Target, a pyridoxamine 5'-phosphate oxidase family protein from a Chloroflexota bacterium: MSNRLATAKNIWVATVRPDGRPHLAPVWFVTANGHWYFVTDPKSVKARNLHSNSRMALSLEDGNDPLVVEGEASPVQPSVEVIRLFKEKYDWDITTDTQYSKVYEVRVSRHLMGKE

Starting binder, a 122-residue nanobody (VHH): QVQLQESGGGLVQAGGSLRLSCAASGTISSADRMGWYRQAPGKEREFVATISSVGTAKYADSVKGRFTISRDNAKNTVYLQMNSLKPEDTAVYYCAVRPRNPDGVDDEVDYWGQGTQVTVSS

Here is the predicted structure of the unmutated complex.
């Protein structure tokens, strides 16, 4: 359970444009304390979508062993633990990144498919 | 766009040392790895060393123990300290930035410097 979240490279994040059209993109992620975290460019379509509508869904990549959740994504300052998890999983210090500078916390509201 | 400028190459006697620098201009993600490659005349470009923003370094077997890569994230600069140089190290050394894709942006083109010549005389 925890191993596939530690080893899975991407989640796919579904967001909604202001006109209602869907958007889907993969991001790197970590999980901590029941929440999911990803980092993106503040100028990205997904960041703009989440500014106007924080509702979203996410999925792991393997449809044969799916994990799909709905939730709300809010920008946060990452905790020391989240920073450490990105270093461990991706060999990446998110605190020095000026391009991928917006950290989202996803608070899950529903599990649609699968187990963590 | 990222532009890379190498410096520090030159002519050195076998057993000597050189320190290469590569300054990156433009926006570099700390998710990207920075590194060094080299190309000797008539050979394919080969990997020398790479380093991540957390300092994780990897080396080609032929340079382990002699070369040290380091990175200054605040200056977007990568360095290669080359000690115990051998004539076989003679090559053009290229700085590279290897993008990774943390947020689904399809921008995976490597960036390369112009290269700096290192010549090791016997």
């Amino acid at each position: 359970m925890s191993n596939r979240l530690a080893t899975a490279k991407n989640i796919w994040v579904a967001t909604v444009r202001p006109d209602g059209r869907p958007h889907l993109a993969p991001v790197w992620f970590v999980t901590a304390n029941g929440h999911w975290y990803f980092v993106t460019d503040p100028k990205s379509v997904k960041a703009r979508n989440l500014h106007s509508n924080s509702r979203m869904a996410l999925s792991l990549e393997d449809g044969n062993d799916p994990l799909v959740v709905e939730g709300e994504a809010s920008p946060v300052q990452p905790s020391v633990e989240v920073i450490r998890l990105f270093k461990e999983k991706y060999d990446w210090d998110i605190t020095t990144d000026t391009q991928y500078s917006k950290v989202y916390e996803v608070r899950v509201s529903r599990h649609l498919m699968g187990k963590e | 766009q990222v532009q890379l400028q190498e410096s520090g190459g030159g002519l050195v006697q076998a057993g000597g040392s050189l320190r290469l620098s590569c300054a990156a201009s433009g926006t570099i993600s700390s998710a990207d790895r920075m590194g060094w490659y080299r190309q000797a005349p008539g050979k394919e470009r080969e990997f020398v060393a790479t380093i991540s923003s957390v300092g994780t370094a990897k080396y080609a077997d032929s340079v382990k123990g002699r070369f040290t890569i380091s990175r200054d994230n605040a200056k977007n600069t990568v360095y290669l300290q080359m000690n115990s140089l051998k004539p076989e190290d003679t090559a053009v050394y290229y700085c590279a930035v290897r993008p990774r894709n943390p947020d689904g942006v399809d921008d995976e083109v490597d960036y390369w410097g112009q290269g700096t010549q290192v010549t090791v005389s016997s």

The site on the target combines an acidic loop (D91, D93, D97), the aromatic residues W28, W92 and Y100, and a polar patch formed by T40, D41 and K46. Numbering is sequential along each chain and follows no antibody scheme. All structures, and all verdicts on whether binding goes up, down or nowhere, are computed rather than measured. Each mutant is made from the template, the best design so far, which at first is the starting binder.

The first mutant carries S52T and S53R in CDR2. In the template, S52 hydrogen-bonds to target D91 and S53 to the backbone of target D93. For this pair, the model expects binding to fall sharply. No reliable pose emerges, and the template stays. Arginine might seem suited to an acidic loop, but either it or the branched threonine may fit poorly here.

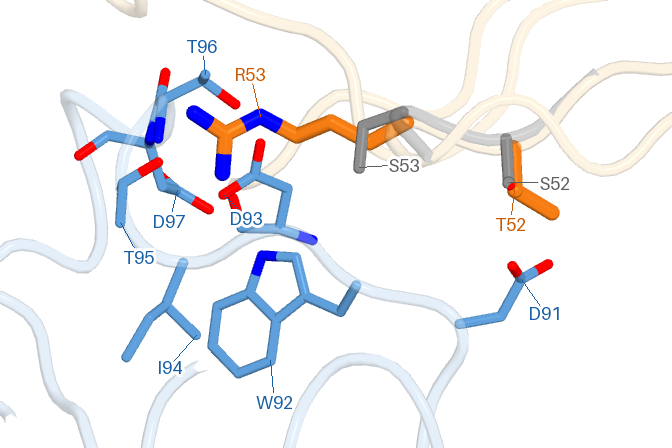
S52T and S53R laid onto the template pose near target D91, W92 and D93, with old side chains gray, new ones orange and target residues blue. Only one of the repeated predictions is pictured each time, with dashes for its possible hydrogen bonds; only those that persist from model to model count as bonds in the text.

S29A in CDR1 comes with N101T in CDR3. S29 hydrogen-bonds to target D97 and rests against target Y100, while the N101 backbone bonds to target W28. Predicted affinity decreases greatly relative to the template. The binder cannot be placed with confidence. Loss of the serine hydroxyl is a plausible cause, though N101T may contribute.

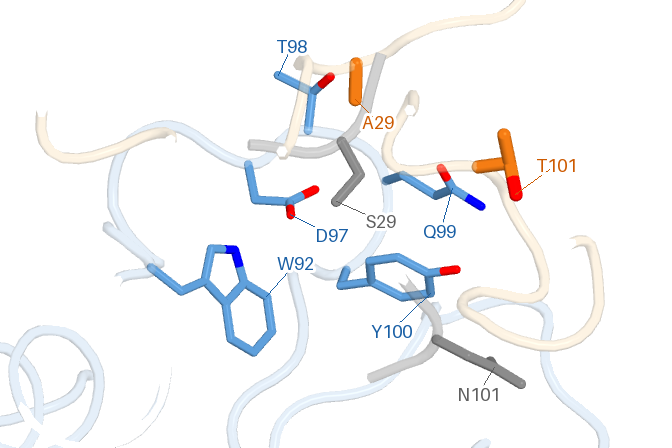
S29A and N101T overlaid on the template pose beside target D97, Q99 and Y100.

S30R and S53D replace two serines. S30 hydrogen-bonds to target W92, T96 and D97, and both serines bond to the target's D93 backbone. In the prediction, the pair appears to impair binding severely, leaving no dependable pose. Arginine probably cannot reproduce the short-range bonds of S30, and aspartate may be repelled by the acidic loop.

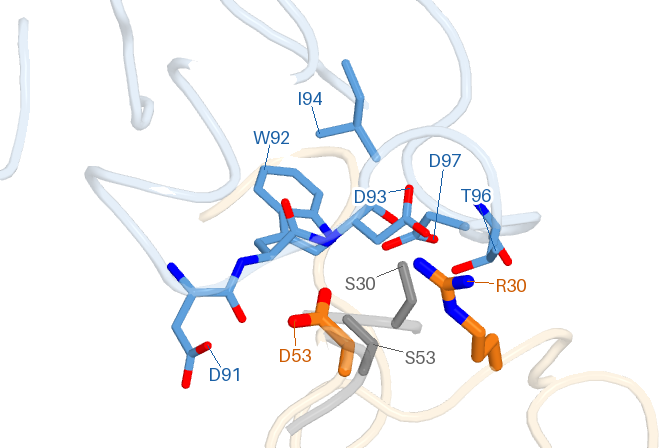
S30R and S53D on the template pose, with target D93, T96 and D97.

S30A removes that same CDR1 hydroxyl, and D103Y replaces a CDR3 aspartate that hydrogen-bonds to target T40 and forms a salt bridge with target K46. As modelled, these mutations render the binder much less sticky toward the target. Its position becomes uncertain, perhaps because polar anchors in two loops disappear together.

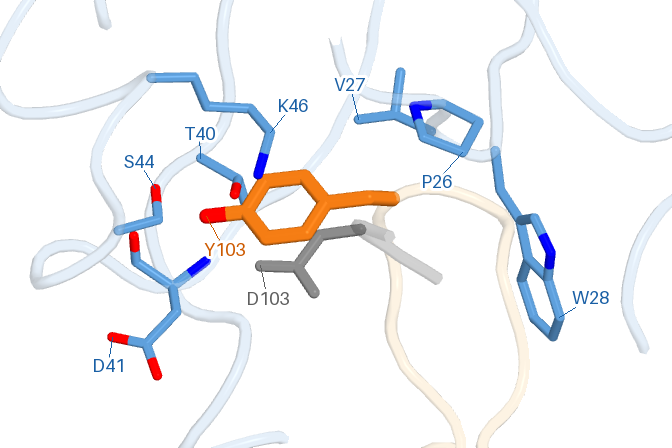
D103Y superimposed on the template pose among target T40, D41 and K46.

R98I and V105G alter CDR3 residues that have no stable contact with the target. With this mutant, binding is expected to increase relative to the template. Neither new residue makes a lasting contact, but binder E108 gains hydrogen bonds to target Q99 and Y100, while binder S30 and S53 give up some contact with the acidic loop. The benefit is probably indirect, through the shape of CDR3. Both mutations enter the template.

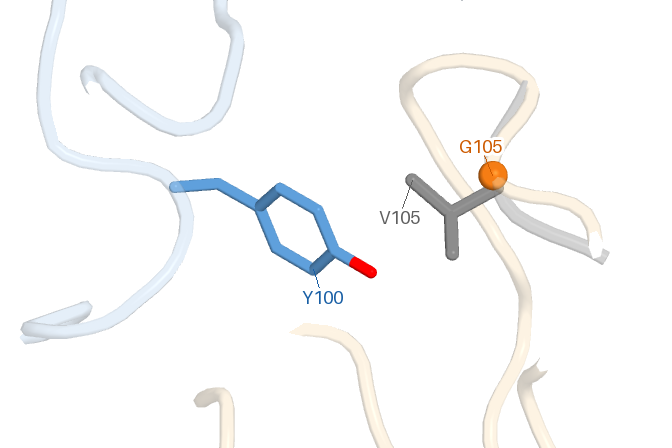
V105G shown with target Y100.

V54D changes a CDR2 valine lying against target K87, D91 and D93. It is paired with D103L, at the aspartate that now bonds to the target's D41 backbone as well as T40 and K46. Introduce both and what you get is a steep decline in predicted binding, with no trustworthy pose. Leucine cannot make the carboxylate's bonds, and D54 would bring negative charge to an acidic surface.

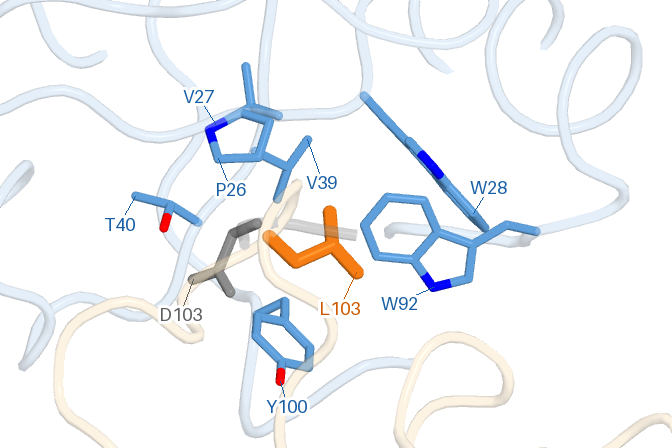
D103L with target V39, T40 and Y100.

D103E lengthens the aspartate facing target T40 and K46, and G104A adds a methyl where the binder backbone bonds to that of target P26. Here the model expects binding to fall a long way. E103 keeps the salt bridge but loses the backbone bond to K46, A104 only grazes P26, and binder E108 lets go of target Q99 and Y100. Keeping the charge seems insufficient when the local geometry shifts.

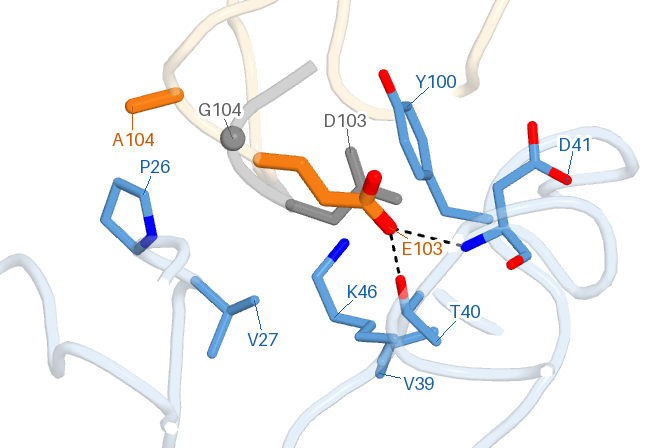
D103E and G104A beside target P26, T40 and K46.

T56R replaces a CDR2 threonine hydrogen-bonded to target D91. Its partner, R100H, replaces a CDR3 arginine that lies on target W28 and bonds to the target's Y90 backbone. Against the template, computed affinity decreases greatly, and no convincing complex forms. Histidine may lack the reach of R100, while R56 may crowd D91.

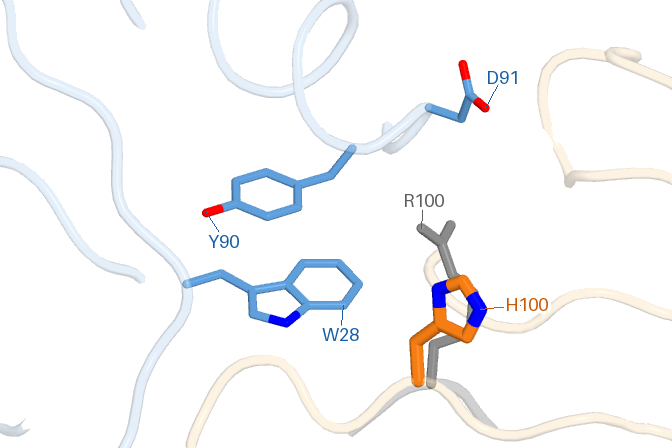
R100H with target W28, Y90 and D91.

S29D changes the serine bonded to target D97. P102G changes a CDR3 proline that nestles among target W28, W92 and Y100 and shares a backbone hydrogen bond with W28. Together they appear to impair modelled binding severely. With no settled pose the cause is uncertain, but D29 would face a like charge, and glycine gives up both the ring's packing and its rigidity.

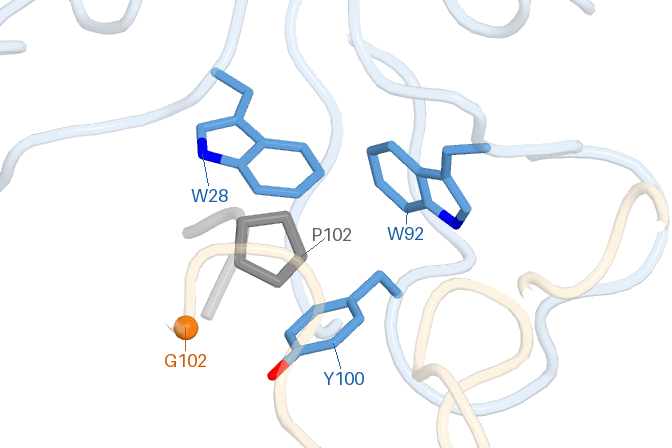
P102G laid onto the template pose amid target W28, W92 and Y100.

R33P removes a CDR1 salt bridge to target D91, and D103E again extends the residue paired with target K46. In the model, this makes the binder far less sticky, and its placement is unresolved. Proline may distort the backbone at the end of CDR1, adding to any misfit of the glutamate.

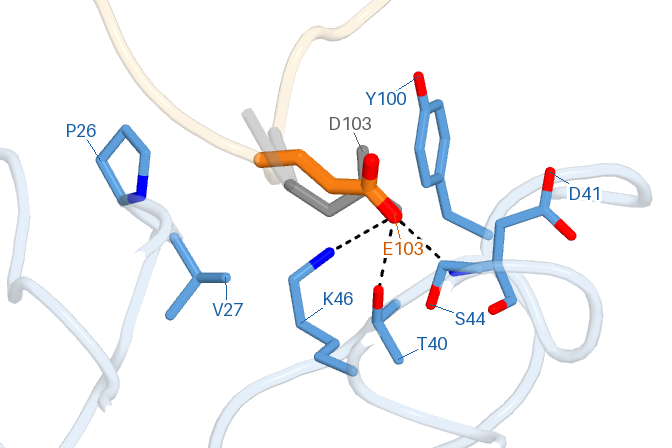
D103E near target T40, D41 and K46.

D107P and E108T lie late in CDR3. D107 has no persistent target contact, whereas E108 hydrogen-bonds to target Q99 and Y100. Once both are in place, binding is expected to increase over the template. Neither new residue holds onto the target, but binder S30 regains its packing against target T96, and binder S53 its bond to the target's D93 backbone. A stiffer loop or less negative charge near an acidic site could explain the gain. This mutant becomes the template.

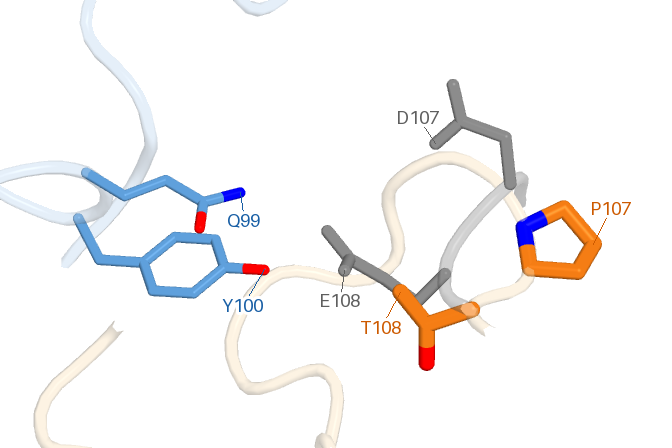
D107P and E108T with target Q99 and Y100.

V54A trims the valine resting on target K87, D91, W92 and D93, alongside D103E at the target's T40 and K46 patch. Introduce them and the prediction is a large decline in binding. A54 only brushes the target, and E103 again loses the backbone bond to K46. Binder R100 picks up target D97, Q99 and Y100, while CDR1 loses contacts, including the bond from S30 to target W92. The new contacts apparently do not make up for the disturbed ones.

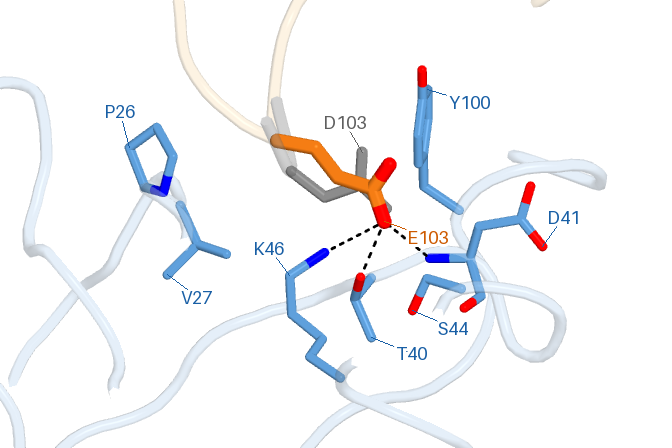
D103E with target T40, K46 and Y100.

P102E replaces the proline among the target's aromatic rings, and D103E the neighboring aspartate that pairs with target K46. For these mutations, the model expects binding to fall heavily, and it finds no reliable pose. A charged, flexible glutamate is probably a poor substitute for proline against aromatic surfaces.

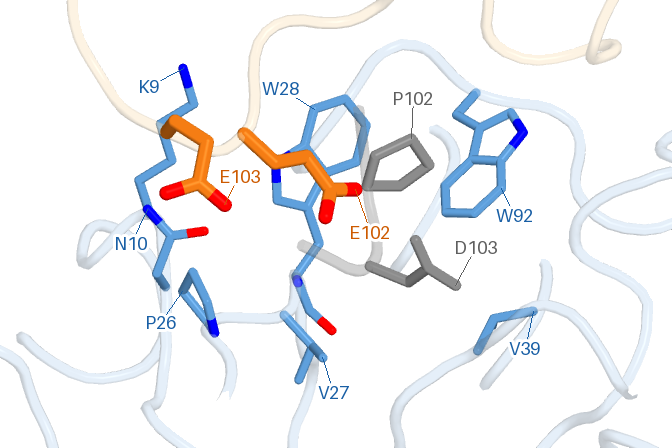
P102E and D103E overlaid on the template pose near target P26, W28 and W92.

R33I replaces the arginine salt-bridged to target D91, and S53Y the serine bonded to the target's D93 backbone. The pair appears to improve predicted binding. I33 makes no steady contact, and Y53 lies against target T96. Binder T27 and V54 lose touch with target Q99 and W92, respectively. The tyrosine's packing may outweigh the lost polar bonds, although neither mutation is tested alone. Both join the template.

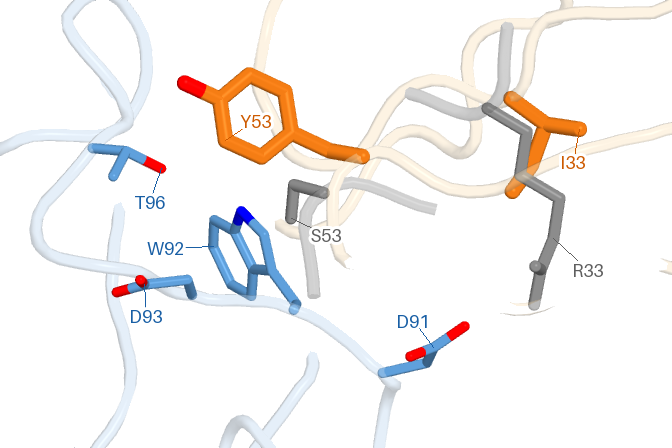
R33I and S53Y with target D91, D93 and T96.

S30A strips the hydroxyl that bonds to target W92, T96 and D97, while D103I removes the carboxylate facing target T40 and K46. By the model's estimate, the binder becomes much less sticky and has no well-defined pose. As with S30A and D103Y, the likely reason is that the replacements cannot rebuild these polar networks.

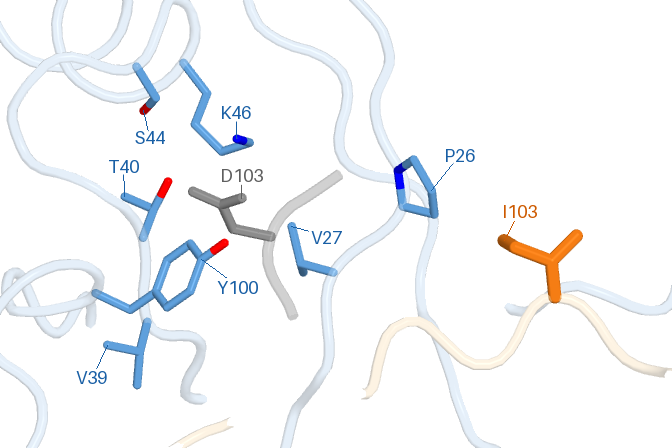
D103I on the template pose beside target T40, S44 and K46.

V54P alters the valine against target K87 and D91. R100G removes the side chain that lies on target W28 and bonds to the backbone of target Y90 and D91. In this mutant, binding is expected to decrease greatly relative to the template. P54 keeps the valine's partners, but G100 scarcely reaches W28. Binder A31 gains contact with W28, and binder S30 stops packing against target T96. The missing arginine is the more visible loss, though proline may also strain CDR2.

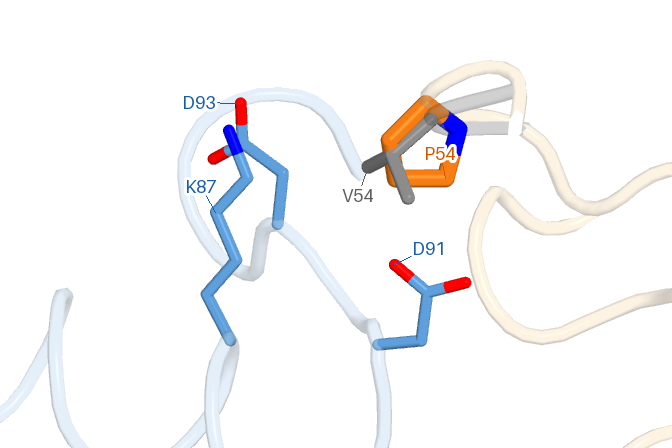
V54P with target K87, D91 and D93.

R100K swaps that arginine on target W28 for another cation, and D103G removes the side chain paired with target K46. Make both and what you get is a decline in predicted binding. K100 still lies on W28, now joined by binder A31, but loses the bonds to the target backbone. G103 bonds to target T40 and K46 through its backbone, without a salt bridge. This partial preservation may explain why the drop is milder than in other mutants at 103.

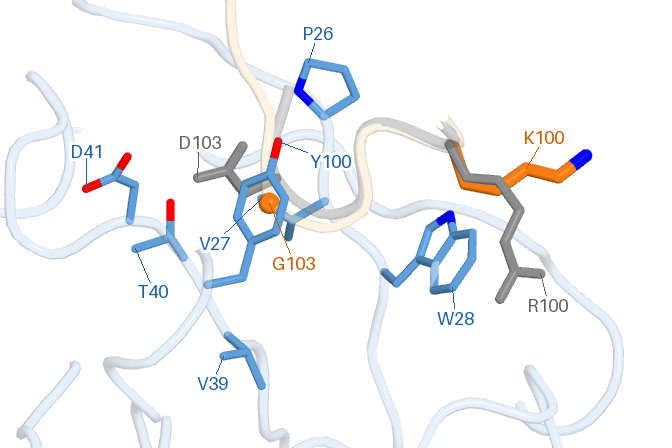
R100K and D103G near target W28, T40 and D41.

S52K replaces the serine bonded to target D91, and Y53Q the tyrosine against target T96. For this pair, the model expects binding to fall. K52 forms a salt bridge with D91, and Q53 bonds to T96 and the target's D93 backbone, but binder T56 and R100 lose their hydrogen bonds to D91. The lysine may displace existing partners, and the aromatic ring may be missed.

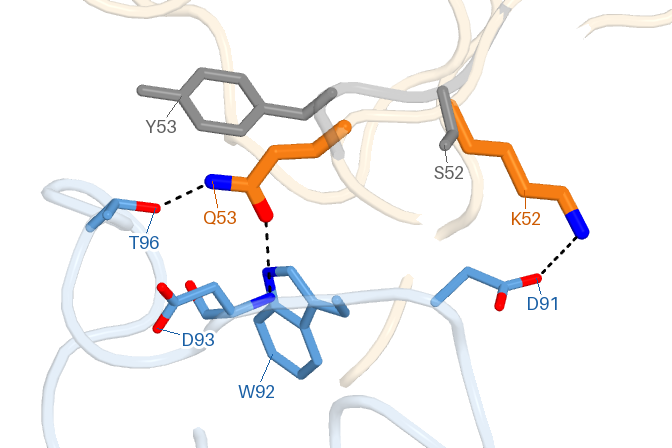
S52K and Y53Q beside target D91, D93 and T96.

N101D changes a residue that only skims target W28 and Y100, and D103P replaces the aspartate bonded to target T40, D41 and K46. Modelled affinity decreases sharply from that of the template, with no credible pose. Proline offers no carboxylate and constrains the backbone, so it probably disrupts this part of CDR3; the role of N101D is unclear.

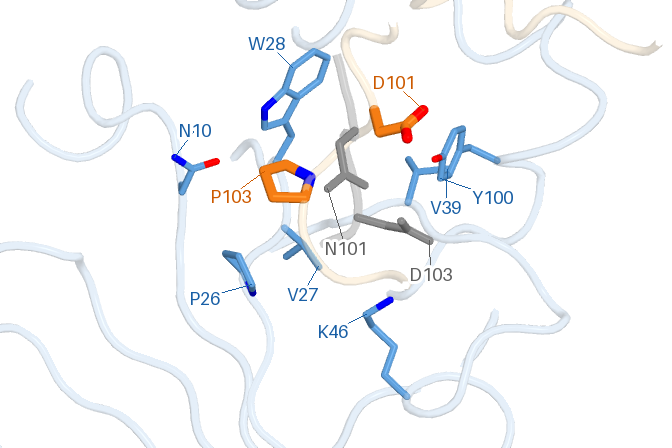
N101D and D103P with target W28, K46 and Y100.

The best design overall carries R33I, S53Y, R98I, V105G, D107P and E108T. It has a confidently modelled interface and is predicted to bind far better than the starting binder.

Its sequence: QVQLQESGGGLVQAGGSLRLSCAASGTISSADIMGWYRQAPGKEREFVATISYVGTAKYADSVKGRFTISRDNAKNTVYLQMNSLKPEDTAVYYCAVIPRNPDGGDPTVDYWGQGTQVTVSS

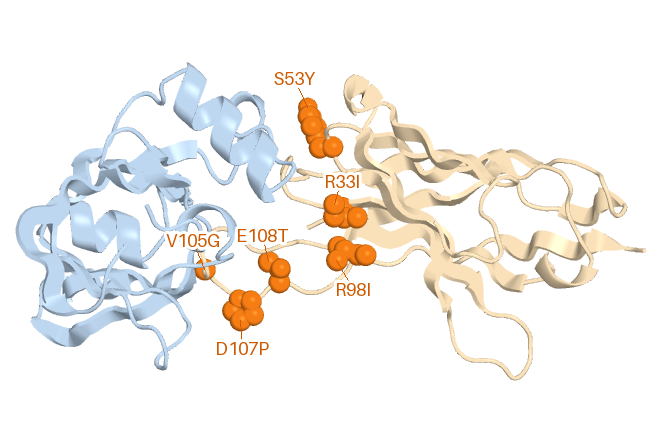
The whole final complex, with the target pale blue, the binder pale orange and side chains that differ from the start as orange spheres.

The predictions favor a binder that keeps its CDR3 core. That means arginine at 100, lying on target W28 and reaching the Y90 and D91 backbone; proline at 102, among the target's aromatic rings; aspartate at 103, for target T40, D41 and K46; and glycine at 104, against the backbone of target P26. Every mutant that changes D103 fares worse, even with glutamate, although each also carries a second mutation.

Along the target's acidic loop, the predictions favor small hydroxyl side chains at binder positions 29, 30, 52 and 56, with valine at 54. Tyrosine at 53 is favored together with isoleucine at 33, so the R33 salt bridge appears dispensable. The other gains come from paired mutations on the flanks of CDR3, where the new residues make no steady target contact. The changes to avoid are new charges at the positions facing the acidic loop and substitutions that shorten, lengthen or neutralize the side chains of the CDR3 core.